A binder at this site has to cover greasy side chains while also satisfying the polar groups of an exposed strand and the loops nearby. The target is an AsnC-type helix-turn-helix domain protein from Pseudomonas, and the binder is a helical miniprotein of 66 residues. Every structure and change in binding described here is computed, and none is measured.

Target sequence: MKLDTIDLHILRVLQQEGSLHNLELAKRVALSASPCSRRVRELEVNGVIDRYVAVVNPDKIGKSITLFARVWLKSQGAEAIEQFSSLVHSLPEVLECHLMASECHFLLKVVVPDLDAFGLFQLTYLGNAHGVRSVKTEVPMKTLKSTTALPLQKGILSGQ

Starting binder: MVEEFKKLSVKEQIKEYAELSDFLINLKIYIAEVESKKLYEEAKKIYAEAKKLADQFLEVHKKRNQ

In silico complex, binder last:
Amino acid sequence: MKLDTIDLHILRVLQQEGSLHNLELAKRVALSASPCSRRVRELEVNGVIDRYVAVVNPDKIGKSITLFARVWLKSQGAEAIEQFSSLVHSLPEVLECHLMASECHFLLKVVVPDLDAFGLFQLTYLGNAHGVRSVKTEVPMKTLKSTTALPLQKGILSGQ
Amino acid sequence: MVEEFKKLSVKEQIKEYAELSDFLINLKIYIAEVESKKLYEEAKKIYAEAKKLADQFLEVHKKRNQ
Repeated sequence: MKLDTIDLHILRVLQQEGSLHNLELAKRVALSASPCSRRVRELEVNGVIDRYVAVVNPDKIGKSITLFARVWLKSQGAEAIEQFSSLVHSLPEVLECHLMASECHFLLKVVVPDLDAFGLFQLTYLGNAHGVRSVKTEVPMKTLKSTTALPLQKGILSGQ
Repeated sequence: MVEEFKKLSVKEQIKEYAELSDFLINLKIYIAEVESKKLYEEAKKIYAEAKKLADQFLEVHKKRNQ
């Protein structure tokens, strides 16, 4: 799907206010309601808009501790990586898991309600039984910026 | 150690506990693989002492956040 300037504007607005009603969205992007709705539907059908979700404030639900864990496996083989990846996919505490190019270690974003839960998480899932060689936890002192909004410019979105 | 831990901010307490918890997990992995009986027994003793300290840190942190 090829994106034009109007499509980019729609995406920029929706990335900030995903629950905005069609009439209000159309006003923001200088379209009438019908053409706006058609463009949004096309963006959804083509998968440019991946999904709509609520962003929950973790402090309001008792998920007050966010941590980053570096995890090194004993083996860098494909089977070990697949097994660990499969485990992590099953863990609701793990919000992100990345296999890092440097040293081929995993970087996990973990959310837990308290330190008891963190200790149990490590003991249960980040030990010898799951092929782990070592762990290093990084604690953010303060989250200075967190956004889901992609920078949307013509050069960024095309295969140029 | 515990008295200094009590003086830390909530976020600093989380950091210090996480560092000690990492040490415990890493040491437990080492203990599972060590072949020397002498090194095994030394590591188990260190683990027990560090675990006791971690439990104390956890209790202090819990009381502060009640």

The binder's second helix lies along the target's helix and strand, while its third reaches target Leu115 and Asp116.

## Variant 1: D22T/K62N

Binder Asp22 hydrogen-bonds to target Gln122 and Thr137, and binder Lys62 forms a salt bridge with target Asp116. With D22T/K62N, predicted affinity falls. No reliable bound arrangement emerges. Both edits remove a charge and shorten a side chain, so either could be responsible.

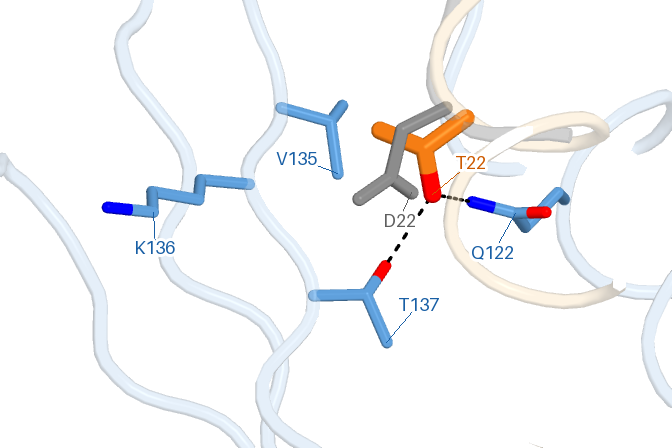
D22T near target Gln122, Val135, Lys136 and Thr137, with the old side chain gray, the new one orange and target residues blue. Only one of the repeated predictions is pictured each time, with dashes for its possible hydrogen bonds; the text counts only contacts that most of the models share.

## Variant 2: I25M/K28P

Binder Ile25 touches target Gln122, Leu123 and Val135, and binder Lys28 rests against Leu123. Edited by I25M/K28P, the binder is expected to bind about as strongly. Met25 keeps Gln122 and Leu123, while Pro28 has no lasting contact. Lys28's contact may be dispensable, though proline usually strains a helix.

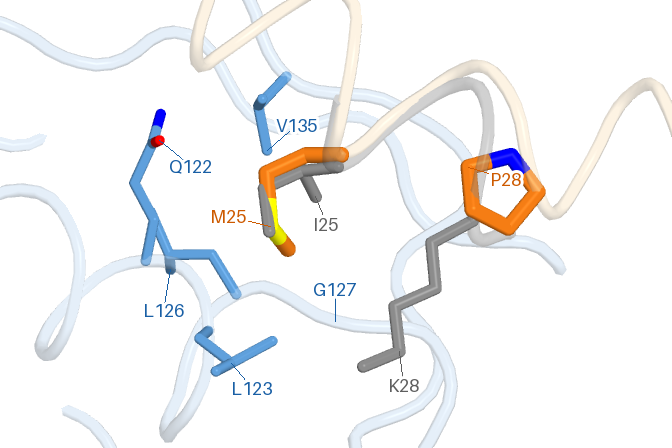
I25M/K28P beside target Gln122, Leu123, Leu126, Gly127 and Val135.

## Variant 3: D22P/I29V

Binder Asp22 bonds to target Gln122 and Thr137, while binder Ile29 lies against target Gly127, Asn128, Val132 and Arg133. The computed verdict on D22P/I29V is strongly detrimental. The binder's placement becomes uncertain. Proline cannot make aspartate's hydrogen bonds and may bend the helix, but the smaller Val29 could also contribute.

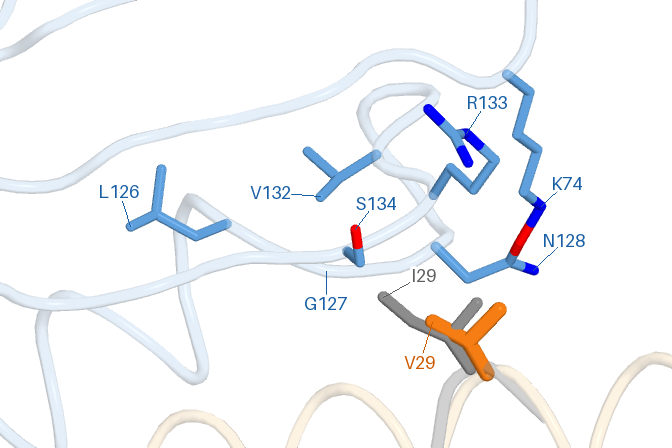
I29V, laid onto the earlier pose, near target Gly127, Asn128, Val132 and Arg133.

## Variant 4: I14S/Y17R

Binder Ile14 nestles among target Ile65, Leu115 and Val139, and binder Tyr17 also touches Leu115. Against the starting design, I14S/Y17R is a much weaker predicted binder. It finds no dependable position. A small polar group and a charge probably suit this hydrophobic patch poorly.

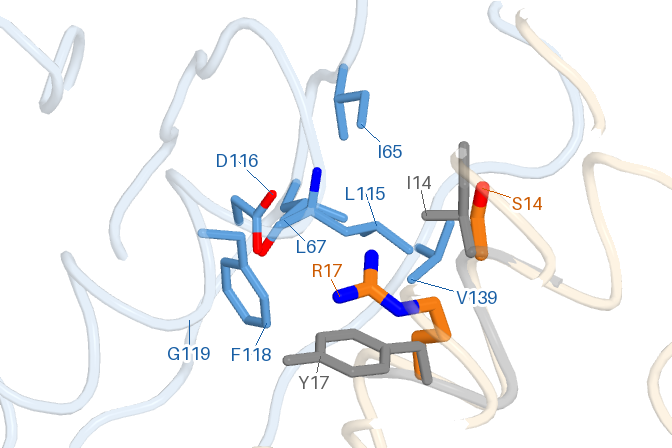
I14S/Y17R, laid onto the earlier pose, near target Ile65, Leu115, Phe118 and Val139.

## Variant 5: K11R/K62R

Binder Lys11 leans on target Met141, and binder Lys62 pairs with target Asp116. The prediction flags K11R/K62R as an affinity gain, making it the best design so far. Both arginines keep those partners, and binder Tyr17 now reaches target Phe118. Arginine's broad charged group may engage Asp116 better, though neither edit is isolated.

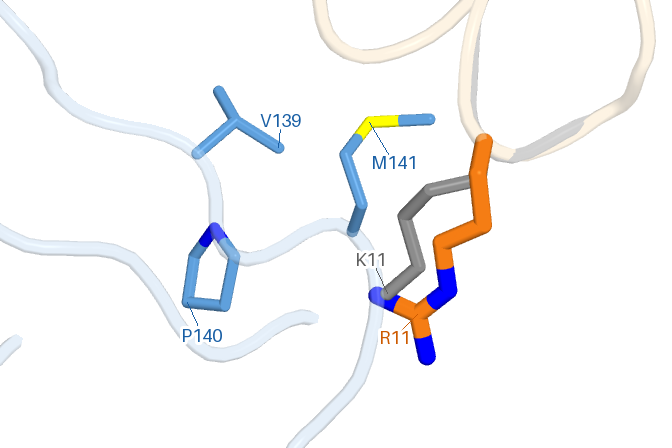
K11R beside target Val139, Pro140 and Met141.

## Variant 6: Y17F/K28W

Binder Tyr17 touches target Leu115 and Phe118, and binder Lys28 touches target Leu123. Under Y17F/K28W, modelled affinity drops sharply. No trustworthy complex results. Either the lost hydroxyl or the bulky tryptophan could be the cause.

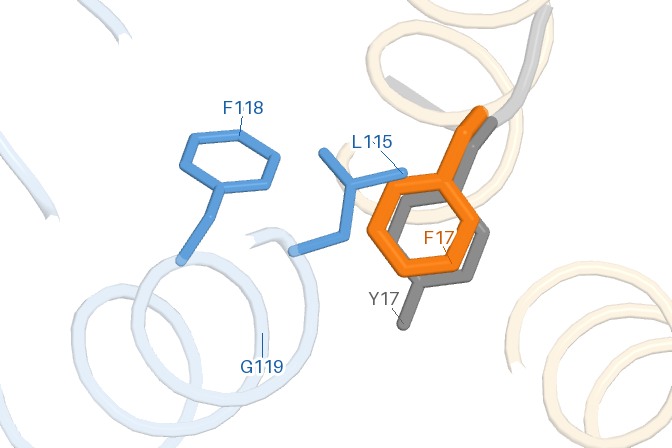
Y17F, laid onto the earlier pose, near target Leu115, Phe118 and Gly119.

## Variant 7: R11K/Y17F

Binder Arg11 sits against target Met141, and binder Tyr17 against target Leu115 and Phe118. Given R11K/Y17F, the binder should bind about as strongly, by prediction, and the edits are not kept. Lys11 retains Met141 and hydrogen-bonds to the target's Pro140 backbone, while Phe17 preserves both ring contacts. The hydroxyl seems unnecessary, which casts suspicion on K28W in variant 6.

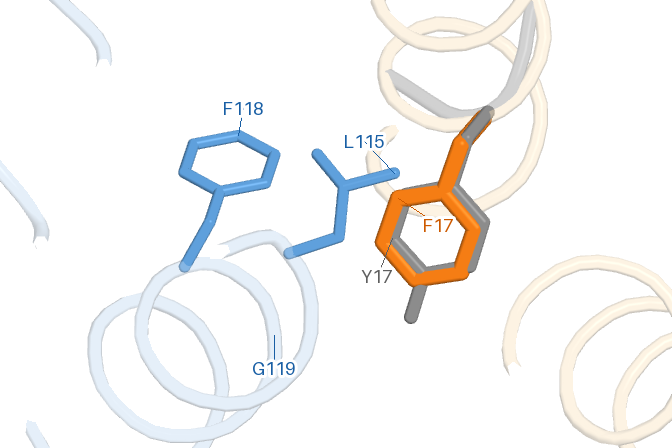
Y17F beside target Leu115, Phe118 and Gly119.

## Variant 8: I14V/I29Q

Binder Ile14 meets target Ile65, Leu115 and Val139, and binder Ile29 covers the target loop around Asn128. I14V/I29Q is computed to be highly detrimental. Val14 keeps its partners, but Gln29 holds only Asn128, and binder Lys28 leaves target Leu123. Glutamine may fit the loop badly, and valine may fill its patch less completely.

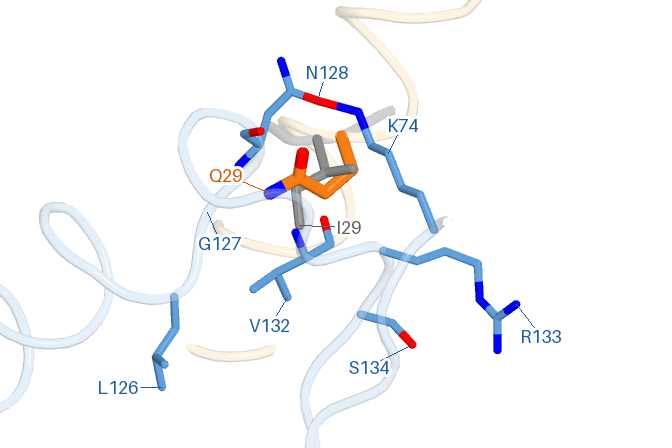
I29Q near target Gly127, Asn128, Val132 and Arg133.

## Variant 9: S21D/A32H

Binder Ser21 hydrogen-bonds to target Gln122, and binder Ala32 touches target Asn128. Relative to the best design so far, S21D/A32H is predicted to bind far more weakly. His32 gains a hydrogen bond to Asn128, but Asp21 loses Gln122 and meets target Phe118. Burying a carboxylate against that ring is a plausible cost.

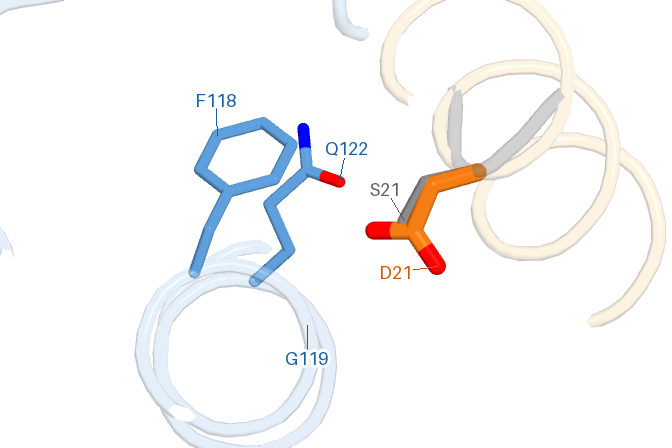
S21D beside target Phe118, Gly119 and Gln122.

## Variant 10: I14V/L58Y

Binder Ile14 and Leu58 flank target Leu115, with Leu58 also touching target Asp116. I14V/L58Y is flagged for a large predicted affinity loss. Val14 loses target Ile65, Tyr58 loses Leu115, and binder Arg62's salt bridge disappears. Tyrosine may crowd this corner, although I14V now features in two large losses.

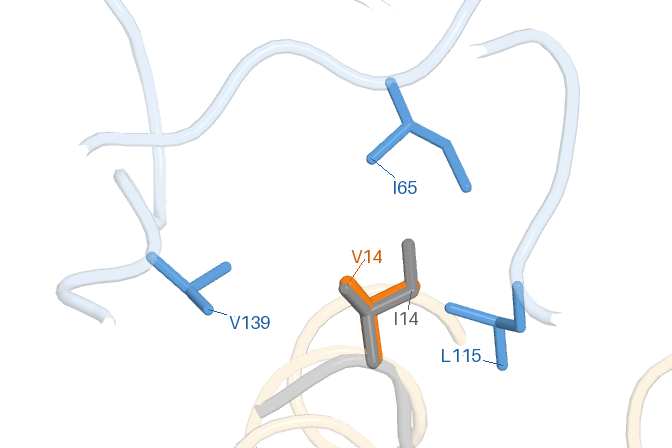
I14V among target Ile65, Leu115 and Val139.

## Variant 11: E12L/Y17R

Binder Glu12 only grazes target Met141, whereas binder Tyr17 lies against target Leu115 and Phe118. With E12L/Y17R, computed affinity falls steeply. The binding mode is left unresolved. As in variant 4, a charge replacing the ring beside hydrophobic residues is the likely, though unisolated, problem.

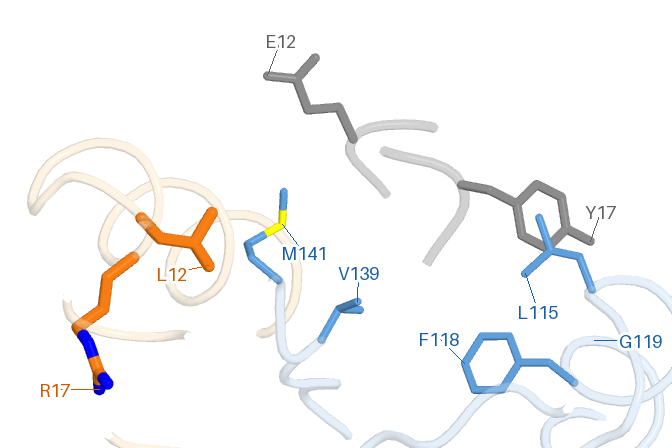
E12L/Y17R, laid onto the earlier pose, near target Leu115, Phe118 and Met141.

## Variant 12: I29N/H61Y

Binder Ile29 covers target Gly127, Asn128, Val132 and Arg133, and binder His61 touches target Leu115. Carrying I29N/H61Y, the binder is expected to bind more strongly and becomes the best design so far. Asn29 hydrogen-bonds to the backbone of Asn128 and Val132, and Tyr61 keeps Leu115. A short amide may reach the loop's backbone at an angle the longer glutamine could not, though Tyr61 may share the credit.

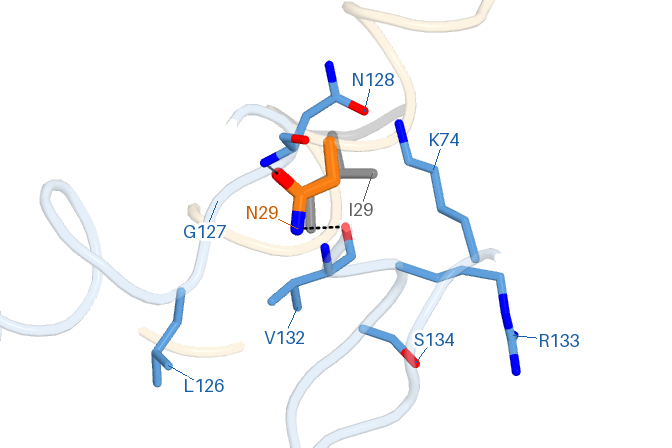
I29N beside target Gly127, Asn128, Val132 and Arg133.

## Variant 13: I25S/N65Q

Binder Ile25 now touches target Gln122, Leu123, Leu126 and Gly127, while binder Asn65 merely brushes target Lys63. The modelled verdict on I25S/N65Q is severely detrimental. Ser25 keeps only Gln122, and Gln65 has no stable partner. Serine probably leaves bare a greasy surface that isoleucine or methionine can cover.

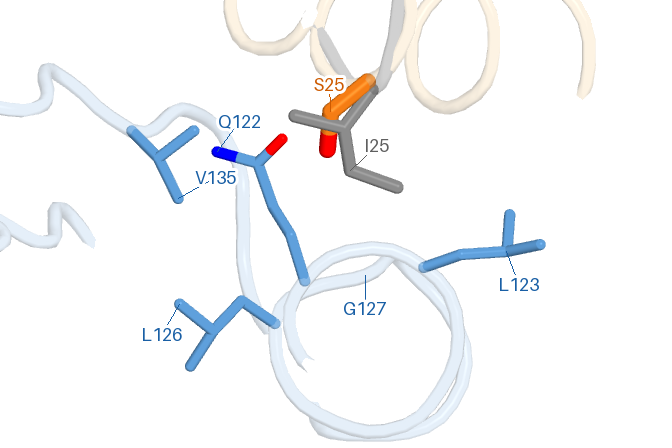
I25S near target Gln122, Leu123, Leu126 and Gly127.

## Variant 14: E12Q/A18G

Binder Glu12 skims target Met141, and binder Ala18 fits against target Phe118 and Thr137. E12Q/A18G is a far weaker predicted binder than the best design so far. Neither new residue holds a contact, and binder Ser21 loses its recently gained touch on Phe118. Glycine likely leaves a gap and loosens the helix.

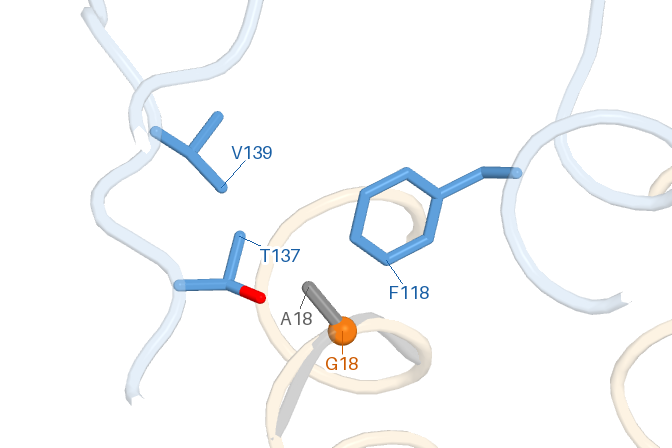
A18G near target Phe118, Thr137 and Val139.

## Variant 15: E33D/S36D

Binder Glu33 forms a salt bridge with target Lys74, while binder Ser36, in a loop, has no regular partner. E33D/S36D is flagged as a predicted affinity gain and is carried forward. Asp33 keeps the bridge, Asp36 stays unengaged, and binder Asn29 adds a hydrogen bond to the target's Leu126 backbone. The shorter acid may seat the helix better, but the contacts do not settle the cause.

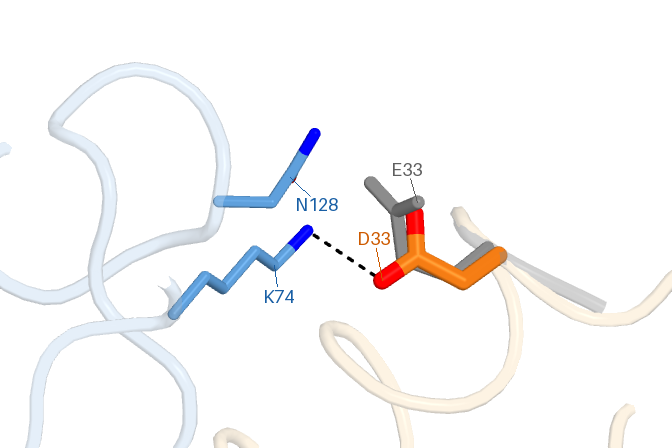
E33D beside target Lys74 and Asn128.

## Variant 16: N29L/Y61W

Binder Asn29 bonds to the backbone of target Leu126, Asn128, Val132 and Arg133, and binder Tyr61 touches target Leu115. With N29L/Y61W, predicted affinity declines. Trp61 additionally reaches target Ile65, but Leu29 only rests against Gly127 and Val132. Losing the backbone hydrogen bonds probably outweighs any added hydrophobic contact.

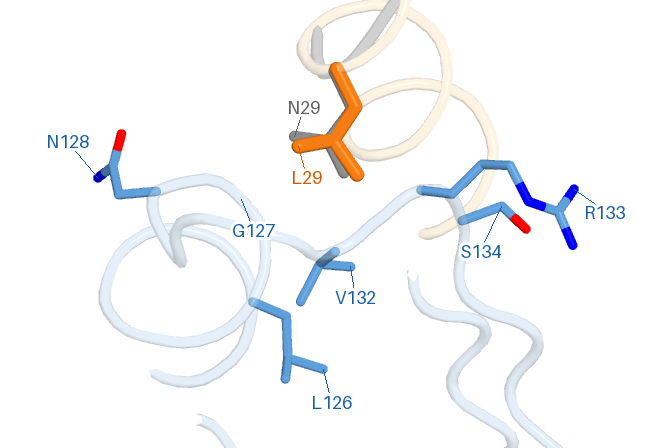
N29L near target Leu126, Asn128, Val132 and Arg133.

## What the target wants

The best design overall is variant 15, which carries K11R/I29N/E33D/S36D/H61Y/K62R. It is predicted to bind far better than the start, with a confidently modelled interface.

Final binder: MVEEFKKLSVREQIKEYAELSDFLINLKNYIADVEDKKLYEEAKKIYAEAKKLADQFLEVYRKRNQ

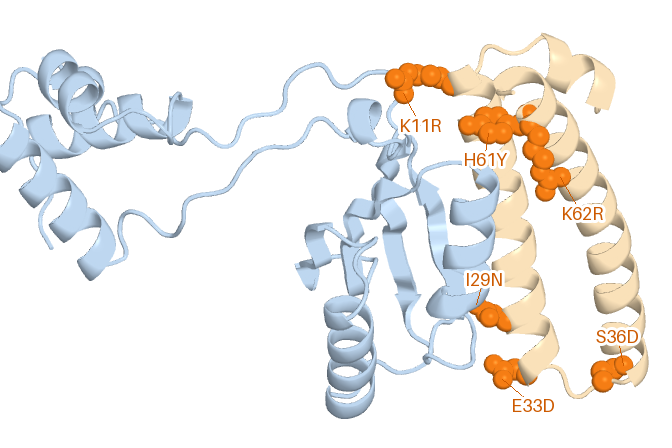
The final complex, with the target pale blue, the binder pale orange and side chains that differ from the start as orange spheres.

Because edits came in pairs, preferences at single positions are inferences. The predictions favor hydrophobic cover around target Leu115 and Phe118, from binder Ile14, an aromatic ring at 17, Ala18, Leu58 and Tyr61. Binder position 25 suits isoleucine or methionine against target Leu123.

Polar contacts are favored where the target offers partners: binder Ser21 and Asp22 at target Gln122, Asp22 and Asn26 along the strand, and Asn29 at the loop backbone. At the edges, binder Asp33 and Arg62 complement target Lys74 and Asp116, and position 11 accepts lysine or arginine.

The predictions argue against shrinking binder residues 14, 18 or 25, placing charge at 17 or 21, replacing Asp22 or Asn29, and putting bulky rings at 28 or 58.